# An antibody Fv against a Rap1a immunity protein domain

The binder covered a largely helical surface of a Rap1a immunity protein domain-containing protein from Massilia, where acidic side chains lay among methionines, aromatic rings and other nonpolar groups. It was an antibody Fv with a heavy chain (HC) and a light chain (LC), each numbered sequentially and not by an antibody scheme.

Target sequence: MTGEQFVRDMVAMPKNDLASLRRERAMGYMDGLLDGTVGVRWCPNGQPVAHELSYEAAEQMKRLPPHQLTGSAAELALSMVSKIYPCPTPGSKP

Starting design: VH: EVQLQQSGPELVKPGASVKMSCKASGYVFSRDEMHWNKQSHGKSLEWIGYITFDGARIGYNHKFKGKATLTVDKSSSTAYMDVRTLTSEDSAVYYCGRGFFGMMDYWGQGTTLTVSS VL: DVLMTQTPLSLPVSLGDQASISCRSSQTVQSPFGLQRLEWYLQKPGQSPKLLIYKASDRASGVPDRFSGSGSGTDFTLKISRVEAEDLGVYYCFQVQQEPYTFGGGTKLEIK

Predicted structure:
């Protein structure tokens, strides 16, 4: 899923059933991504997280220049989430 | 387009319980939220809580925990609120609102509850 | 709980006036991603509330551009550039950053 597609599907309030379905797909995409990378690419710090991250990440992506949105939504989202929720610095950073 | 139809007005005695409904027409997603709000006559709105249409997430205002119980029937796109052990303080208009991380963009018409002693 | 304080409680206006309504929160309503989790609702007499503004400054669908929201953190303002008769009612701010979500006390916009 491109950043462009993820932003489009997440940010606008859905006006019809197709738009609502696309938002649920985009949330599922993000849920799977975050679940597969927790503890490695990002680390919760006891703050309420997860269920709002898809929407908030999409809103931040919307603020990027359009040429940055042609790439992977997954990598853009992980970059943003890991900055806000970094993992503790281990003694061995590769 | 989404419309929310709430159940009709209720006149009940103290100590009873009431279960009111909010039916969404149109497509409603599993992660869409149904919020419930209370407005006593001449007063501000007060948030009661929310439930997602898949029932997986429920949040309560602590002031209403134990007083109100939120449930949902996804197959009928209907949310329910059960308010128990009624007193005159529970007399109010109760609104449902469909939202997504807040942003209640559709509201029901309200259900008037009158608790008469 | 986050306390939402609106001022004024009542705002009498003439049609065509500018109007300004303040909302202050007891804690920040800014999310970690920098979103202002602040909304404005209008409740006209005898009606359900209607969403006007979300994220402090974004207008909901169908809301005229004479409505503008601004602010950040704990201090927020709703402005109406030219009040029309359809704008009369009670305005509520509402925070969705921290449960329990909380409304302000309301500001009644009414004719002088």
């Amino acid at each position: 899923m491109t950043g462009e597609q993820f932003v489009r599907d997440m940010v606008a309030m859905p006006k019809n059933d197709l738009a609502s379905l696309r938002r649920e797909r985009a949330m599922g995409y993000m849920d799977g991504l975050l679940d597969g990378t927790v503890g490695v690419r990002w680390c919760p710090n006891g703050q309420p997280v997860a269920h709002e991250l898809s929407y908030e990440a999409a809103e931040q992506m919307k603020r990027l220049p359009p040429h940055q949105l042609t790439g992977s939504a997954a990598e853009l989202a992980l970059s943003m989430v890991s900055k806000i929720y970094p993992c503790p610095t281990p003694g061995s950073k590769p | 387009e989404v419309q929310l139809q709430q159940s009709g007005p209720e006149l009940v005695k103290p100590g009873a319980s009431v279960k009111m409904s909010c039916k969404a027409s149109g497509y409603v997603f599993s992660r869409d939220e149904m919020h419930w709000n209370k407005q006593s006559h001449g007063k501000s709105l007060e948030w009661i809580g929310y439930i997602t249409f898949d029932g997986a997430r429920i949040g309560y205002n602590h002031k209403f925990k134990g007083k109100a119980t939120l449930t949902v029937d996804k197959s009928s796109s209907t949310a329910y609120m059960d308010v128990r052990t009624l007193t005159s303080e529970d007399s109010a208009v109760y609104y449902c609102g469909r939202g997504f991380f807040g942003m209640m963009d559709y509201w029901g018409q309200g259900t008037t509850l009158t608790v008469s002693s | 709980d986050v306390l939402m304080t609106q001022t004024p409680l009542s705002l009498p206006v003439s049609l065509g006036d500018q109007a300004s309504i303040s909302c202050r929160s007891s804690q920040t309503v800014q999310s970690p991603f920098g979103l202002q989790r602040l909304e404005w609702y209008l409740q006209k007499p005898g009606q359900s509330p209607k969403l006007l503004i979300y994220k402090a400054s974004d207008r909901a669908s169908g809301v005229p551009d004479r409505f503008s929201g601004s602010g950040s953190g704990t201090d927020f303002t709703l402005k109406i550039s030219r009040v029309e008769a359809e704008d009369l009612g009670v305005y509520y701010c509402f925070q969705v950053q921290q449960e329990p979500y909380t409304f302000g006390g309301g500001t009644k916009l009414e004719i002088k």

Every structure and effect described here came from a computed model of the interface, and none was measured. Each design was compared with the parent, the best design up to that point. Binder residues carry HC or LC, and unprefixed residues belong to the target.

## The heavy-chain loops

Design 1 combined HC F100W and HC D105N and was predicted to be tolerated, finishing about level with the parent. In CDR-H3, HC Trp100 lay against Met10, Arg23, Met27 and Tyr55, just as the phenylalanine had, and HC Asn105 kept the aspartate's contact with Met13. Neither the larger ring nor the neutral amide found a new partner, and the parent was retained.

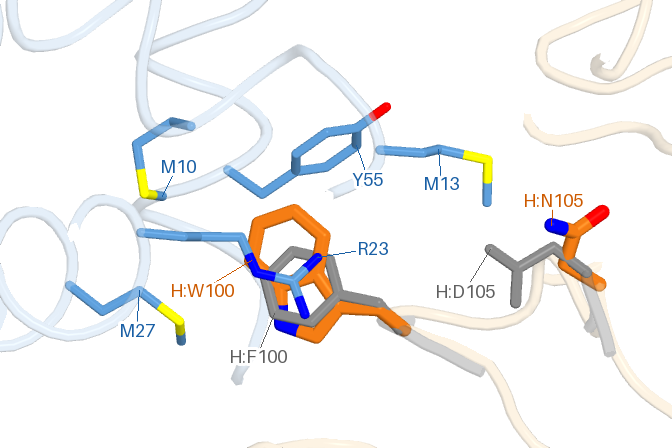
HC F100W and HC D105N with target Met10, Met13, Arg23, Met27 and Tyr55, showing old side chains in gray, new ones in orange and target residues in blue. Each close-up shows one of several predicted models, with close polar atoms joined by dashes; some don't hold up in repeat predictions, and the text doesn't count them.

With HC F29T, design 2 came out ahead in the prediction and became the parent. The CDR-H1 phenylalanine had rested on Ser20, Leu21 and Glu24, whereas the threonine touched only Ser20. Nearby, HC Tyr27 gained contacts with Lys15 and Asn16. A small polar side chain may have suited this partly polar patch and let the loop settle differently.

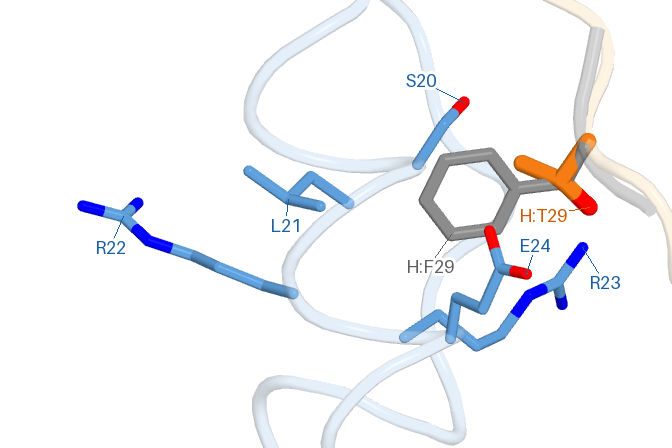
HC F29T beside target Ser20, Leu21, Arg23 and Glu24.

Design 3, HC R57W with HC F100M, made no appreciable difference in the prediction and was not kept. HC Trp57 in CDR-H2 met His51 as the arginine had. HC Met100 held on to Arg23 but lost the ring's contacts with Met27, Glu52 and Tyr55. New contacts from HC Glu33 and HC Tyr50 to His51 may have offset that loss.

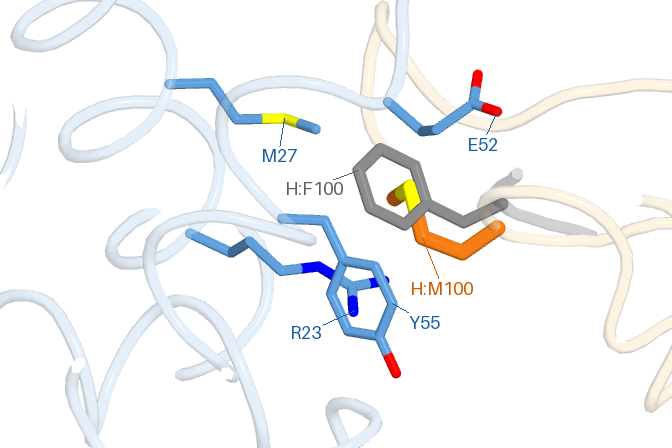
HC F100M with target Arg23, Met27, Glu52 and Tyr55.

## Around Met13, His51 and Glu52

The pairing of HC D105Q and LC A60L in design 4 was predicted to be advantageous, and both edits were carried forward. HC Gln105 continued to touch Met13, and LC Leu60 in CDR-L2 now reached it too, where the alanine had made no steady contact. Covering a methionine with a longer nonpolar side chain was a plausible gain, although the edits were not separated. HC Tyr27 also shifted from Lys15 and Asn16 toward Asp17, Ser20 and Glu24.

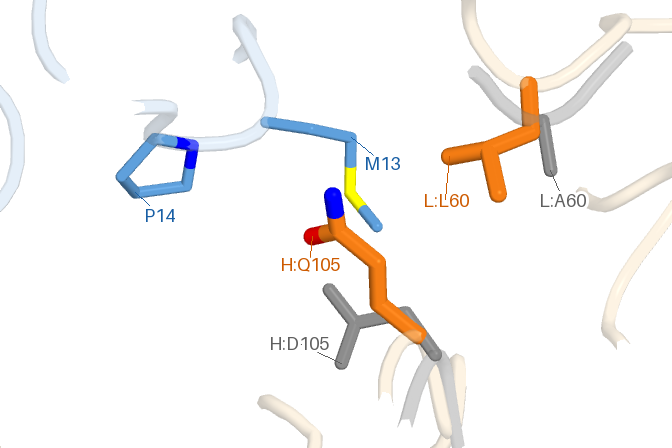
HC D105Q and LC A60L around target Met13 and Pro14.

Design 5 introduced HC R57Y and HC G102S and came out behind in the prediction. HC Tyr57 preserved the contact with His51, and HC Ser102 made a hydrogen bond to Glu52 that the glycine had lacked. However, Glu52 lost its salt bridge with HC Arg31 and its contact with HC Phe100. The new bond may have displaced more useful interactions.

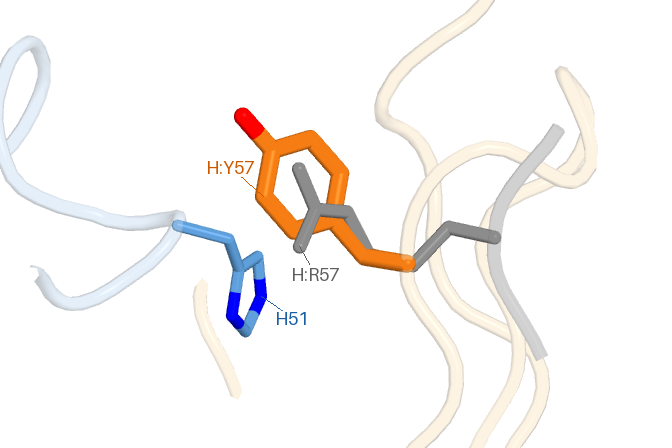
HC R57Y next to target His51.

For design 6, HC G102S with HC M103I was predicted to be strongly damaging. The serine again bonded to Glu52, and the HC Arg31 salt bridge to that residue again disappeared. HC Met103 had lain against Met13 and Tyr55, which the isoleucine only grazed. A shorter side chain branched near the backbone may have fitted less well than the flexible methionine.

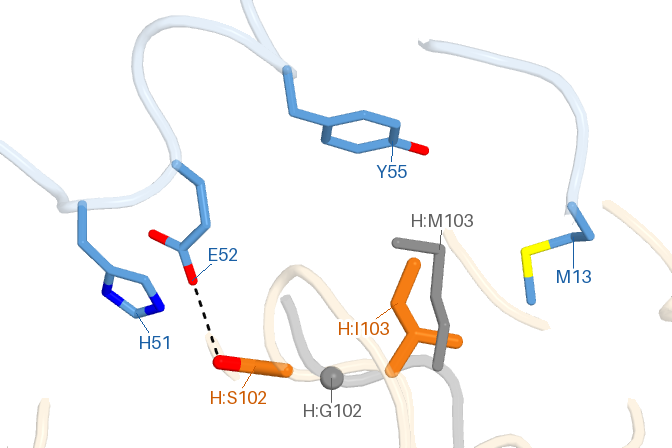
HC M103I and HC G102S with target Met13, His51, Glu52 and Tyr55.

## CDR-L1 and the neighboring heavy-chain contacts

LC G34E and LC L35V together put design 7 ahead in the prediction, making it the parent. LC Val35 kept the leucine's contacts with Glu56 and Glu59. LC Gly34 had made a backbone hydrogen bond to Arg63, while the glutamate only brushed that residue, so a new salt bridge was not the explanation. Instead, LC Phe33 took over the backbone bond and regained contact with Ala57, and LC Lys55 bonded to Tyr55. The pair of edits seemed to reseat the loop.

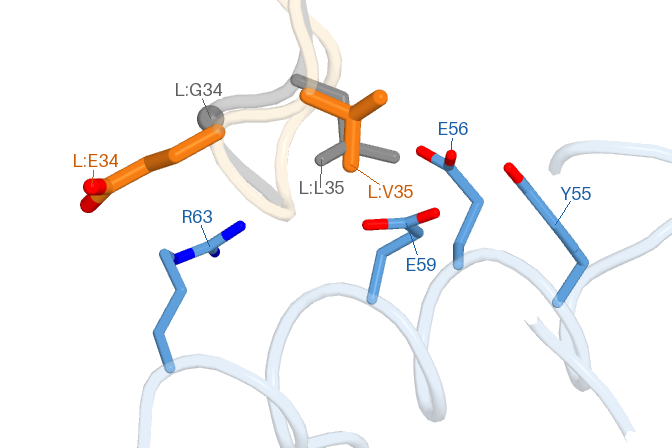
LC L35V and LC G34E near target Tyr55, Glu56, Glu59 and Arg63.

Design 8, carrying HC R31Y and LC F33L, fell behind in the prediction. HC Arg31 had formed salt bridges with Asp31 and Glu52. The tyrosine touched Glu24 and Met27 and hydrogen-bonded to Asp31, but offered no positive charge. LC Leu33 lost the phenylalanine's contacts with Ala57, Val81 and Tyr85, and its backbone bond moved from Arg63 to Gln60. Either change could have contributed.

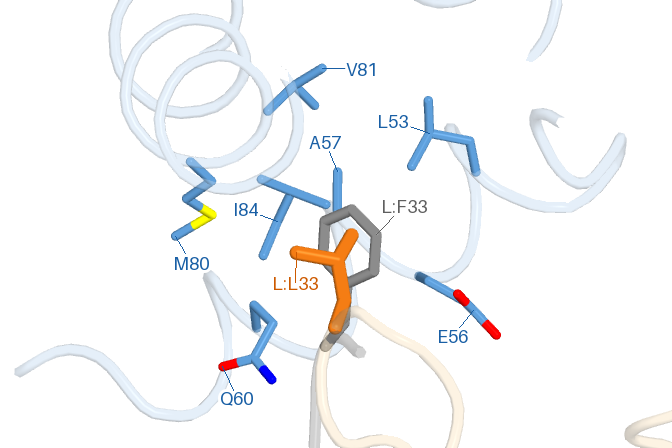
LC F33L among target Leu53, Glu56, Ala57, Gln60, Val81 and Ile84.

On its own, HC F101A in design 9 was predicted to be damaging. The CDR-H3 ring had spanned Ala50, His51, Glu52, Tyr55 and Glu56, whereas alanine reached only Glu52 and Tyr55. Removing the ring probably left this central stretch poorly covered.

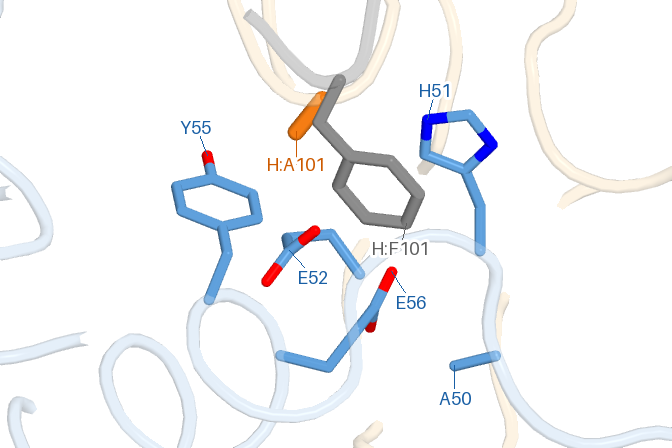
HC F101A with target Ala50, His51, Glu52, Tyr55 and Glu56.

Design 10 joined HC M103I to LC F33L and came out far behind in the prediction. LC Leu33 fell short of Leu53, Val81 and Tyr85, and HC Arg31 lost its bridge to Glu52. This time HC Ile103 kept the methionine's contacts with Met13 and Tyr55, so lost contact alone could not explain any cost of that edit.

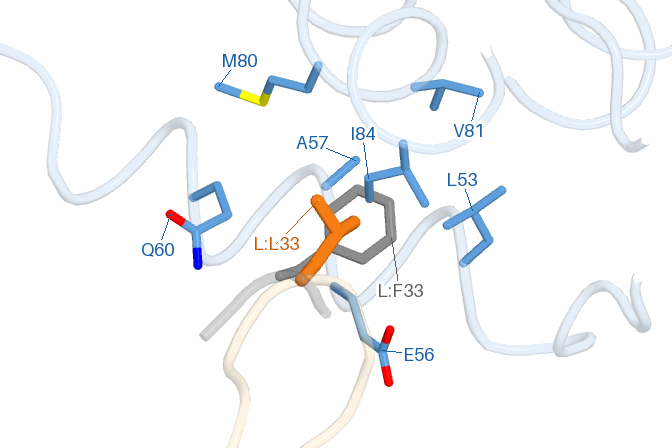
LC F33L beside target Leu53, Glu56, Ala57, Gln60, Val81 and Ile84.

Combining HC S30P with LC F33L in design 11 was predicted to be severely damaging. HC Ser30 in CDR-H1 had hydrogen-bonded to Glu24 through both backbone and side chain. Proline, which has neither an amide hydrogen nor a hydroxyl, merely rested against it. LC Leu33 again missed Val81 and Tyr85, so the design gave up contacts at both ends of the interface.

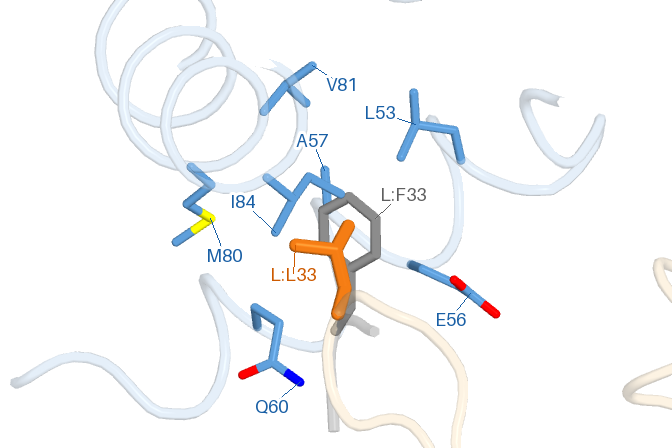
LC F33L with target Leu53, Ala57, Gln60, Met80, Val81 and Ile84.

## The edges of the contact surface

LC V96T alone left design 12 far behind in the prediction. The CDR-L3 valine had no steady target contact, and the threonine scarcely reached Glu52. Farther away, CDR-H1 rearranged its bonds to Glu24. The local contacts did not explain so large an effect, though the valine may have supported the packing of the Fv's own loops.

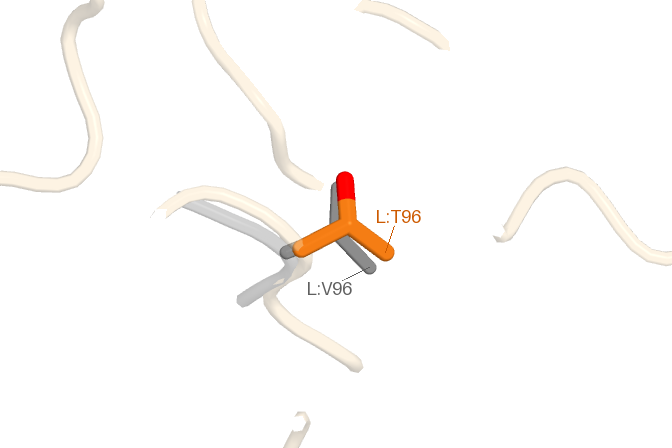
LC V96T, with no target residue close enough to be drawn.

Design 13 paired HC R31Y with HC A56R and was predicted to be damaging. Position 56 in CDR-H2 made no steady target contact as either alanine or arginine. HC Tyr31 lay against Glu24 and Met27, without the arginine's salt bridges to Asp31 and Glu52. Losing that charge pairing was the likelier cause, and an arginine added elsewhere did not replace it.

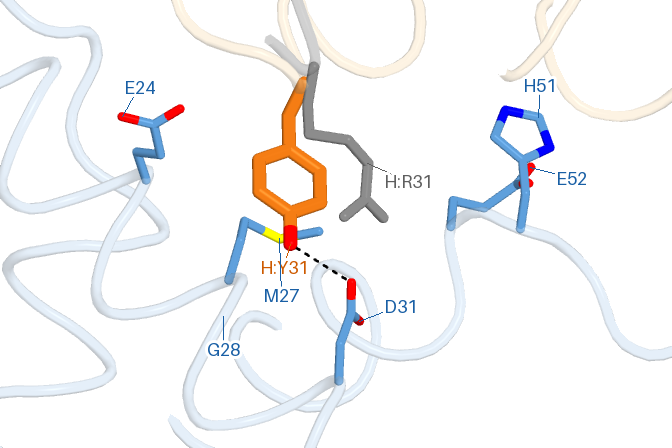
HC R31Y near target Glu24, Met27, Asp31 and Glu52.

With HC A56R and HC M103I, design 14 came out behind by a wide margin in the prediction. HC Arg56 again found no partner, HC Ile103 had only slight contact with Met13 and Tyr55, and Glu52 lost HC Arg31 and HC Phe100. The isoleucine had now accompanied large losses with different partner edits, which implicated it without isolating it.

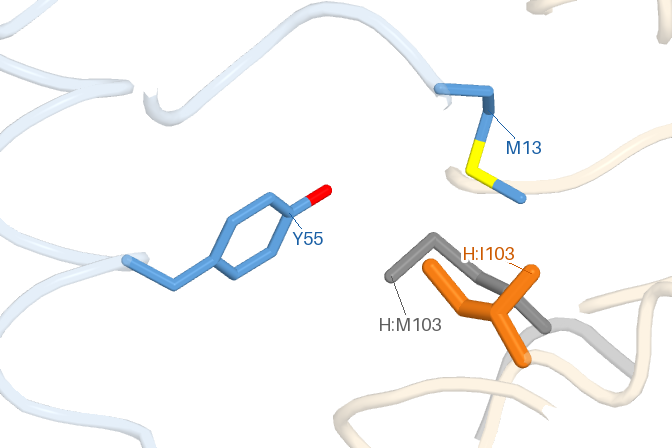
HC M103I beside target Met13 and Tyr55.

## The aromatic contacts and the first loop of each chain

HC F100Y plus LC P32I, design 15, was predicted to be damaging. HC Tyr100 retained the phenylalanine's contacts and added a hydrogen bond to Glu52. LC Ile32 pressed against Ile84, where the proline had only skimmed Ile84 and Tyr85. Despite these gains, HC Phe101 lost Ala50, LC Phe33 lost Val81, and HC Glu33 lost its bond to His51. The edits may have nudged their neighbors out of place.

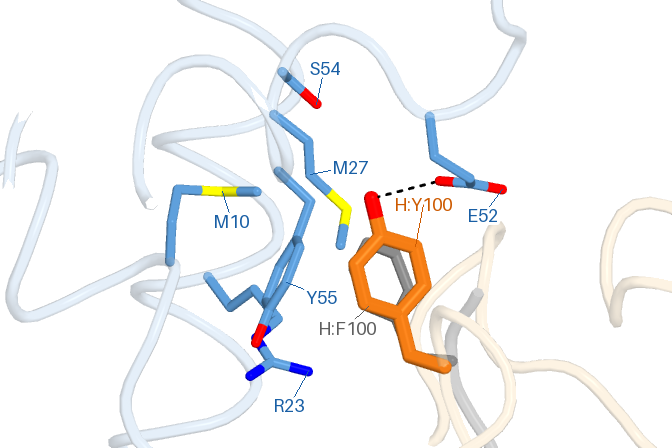
HC F100Y with target Met10, Arg23, Met27, Glu52 and Tyr55.

Design 16 restored two starting residues through HC T29F and LC E34G, and finished far behind in the prediction. HC Thr29 had been touching Ser20 and Glu24, while the ring lay on Arg23, Glu24 and Met27. LC Gly34 lacked even the glutamate's light touch on Arg63, and LC Phe33 lost Ala57, Val81 and Tyr85. The result agreed with the earlier preference for threonine and suggested that the glutamate helped position LC Phe33.

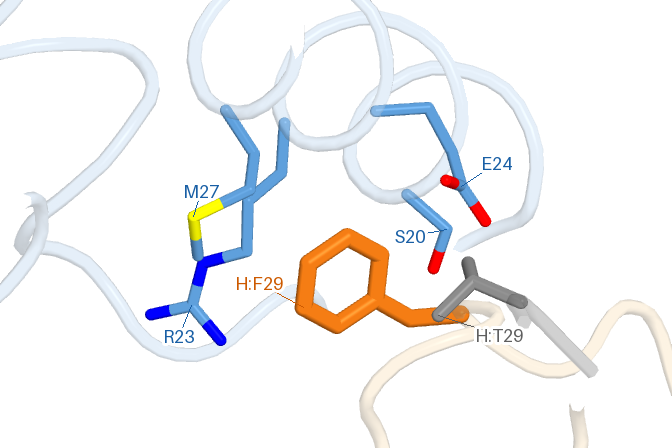
HC T29F beside target Ser20, Arg23, Glu24 and Met27.

In design 17, LC P32G with LC E34G was predicted to be highly damaging. LC Gly32 made only marginal contact with Glu56 and Ile84, much as the proline had with Ile84 and Tyr85, and LC Gly34 recovered its backbone bond to Arg63. These contacts did not account for the loss. Glycines on both sides of LC Phe33 may have made the loop too flexible.

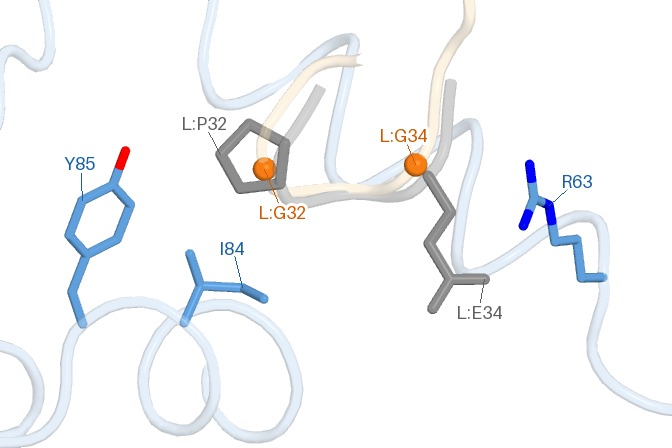
LC P32G and LC E34G near target Arg63, Ile84 and Tyr85.

The single edit LC F33N put design 18 far behind in the prediction. Asparagine kept the backbone bond to Arg63 and the contact with Glu56, but gave up Leu53, Ala57, Gln60, Val81, Ile84 and Tyr85. Since the backbone bond survived, the ring's coverage of this largely nonpolar patch was probably what mattered.

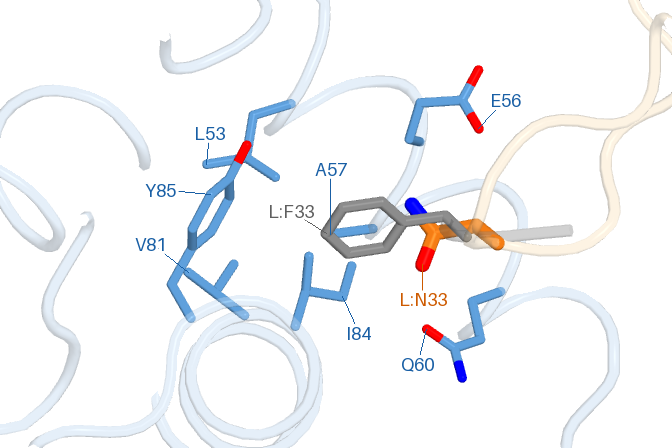
LC F33N with target Leu53, Glu56, Ala57, Gln60, Val81, Ile84 and Tyr85.

## What the target wanted from a binder

The best design overall was design 7, carrying HC F29T, HC D105Q, LC G34E, LC L35V and LC A60L. It came out far ahead of the starting design in the prediction, with a confidently modelled interface.

Final design: VH: EVQLQQSGPELVKPGASVKMSCKASGYVTSRDEMHWNKQSHGKSLEWIGYITFDGARIGYNHKFKGKATLTVDKSSSTAYMDVRTLTSEDSAVYYCGRGFFGMMQYWGQGTTLTVSS VL: DVLMTQTPLSLPVSLGDQASISCRSSQTVQSPFEVQRLEWYLQKPGQSPKLLIYKASDRLSGVPDRFSGSGSGTDFTLKISRVEAEDLGVYYCFQVQQEPYTFGGGTKLEIK

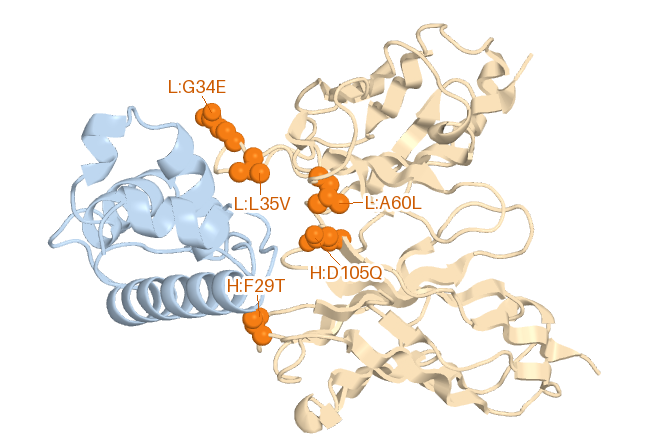
The whole final complex, with the target in pale blue, the binder in pale orange and side chains that differ from the start as orange spheres.

The predictions favored aromatic rings at LC Phe33, on the patch around Leu53, Val81 and Ile84, and at HC Phe101, across the stretch from Ala50 to Glu56. Single edits supported both. HC position 100 appeared more permissive, as designs with tryptophan or methionine there held level. Around Met13, the favored arrangement was flexible HC Met103 with LC Leu60 and neutral HC Gln105, though this rested on paired edits.

Along the acidic surface, the predictions favored small HC Thr29 and, from paired edits, hydrogen-bond donors at HC Ser30 for Glu24 and a positive charge at HC Arg31 for Asp31 and Glu52. In the light chain, they favored LC Pro32, LC Glu34 and LC Val35 around the phenylalanine, and LC Val96 despite its lack of steady target contact.

The predictions argued against shrinking LC Phe33 or HC Phe101 and against threonine at LC position 96. Less directly, they disfavored isoleucine at HC position 103, proline at HC position 30 and glycines flanking LC Phe33. Added hydrogen bonds to Glu52, from HC Ser102 or HC Tyr100, appeared only in designs that fell behind, so the models favored preserving the existing packing and salt bridges there.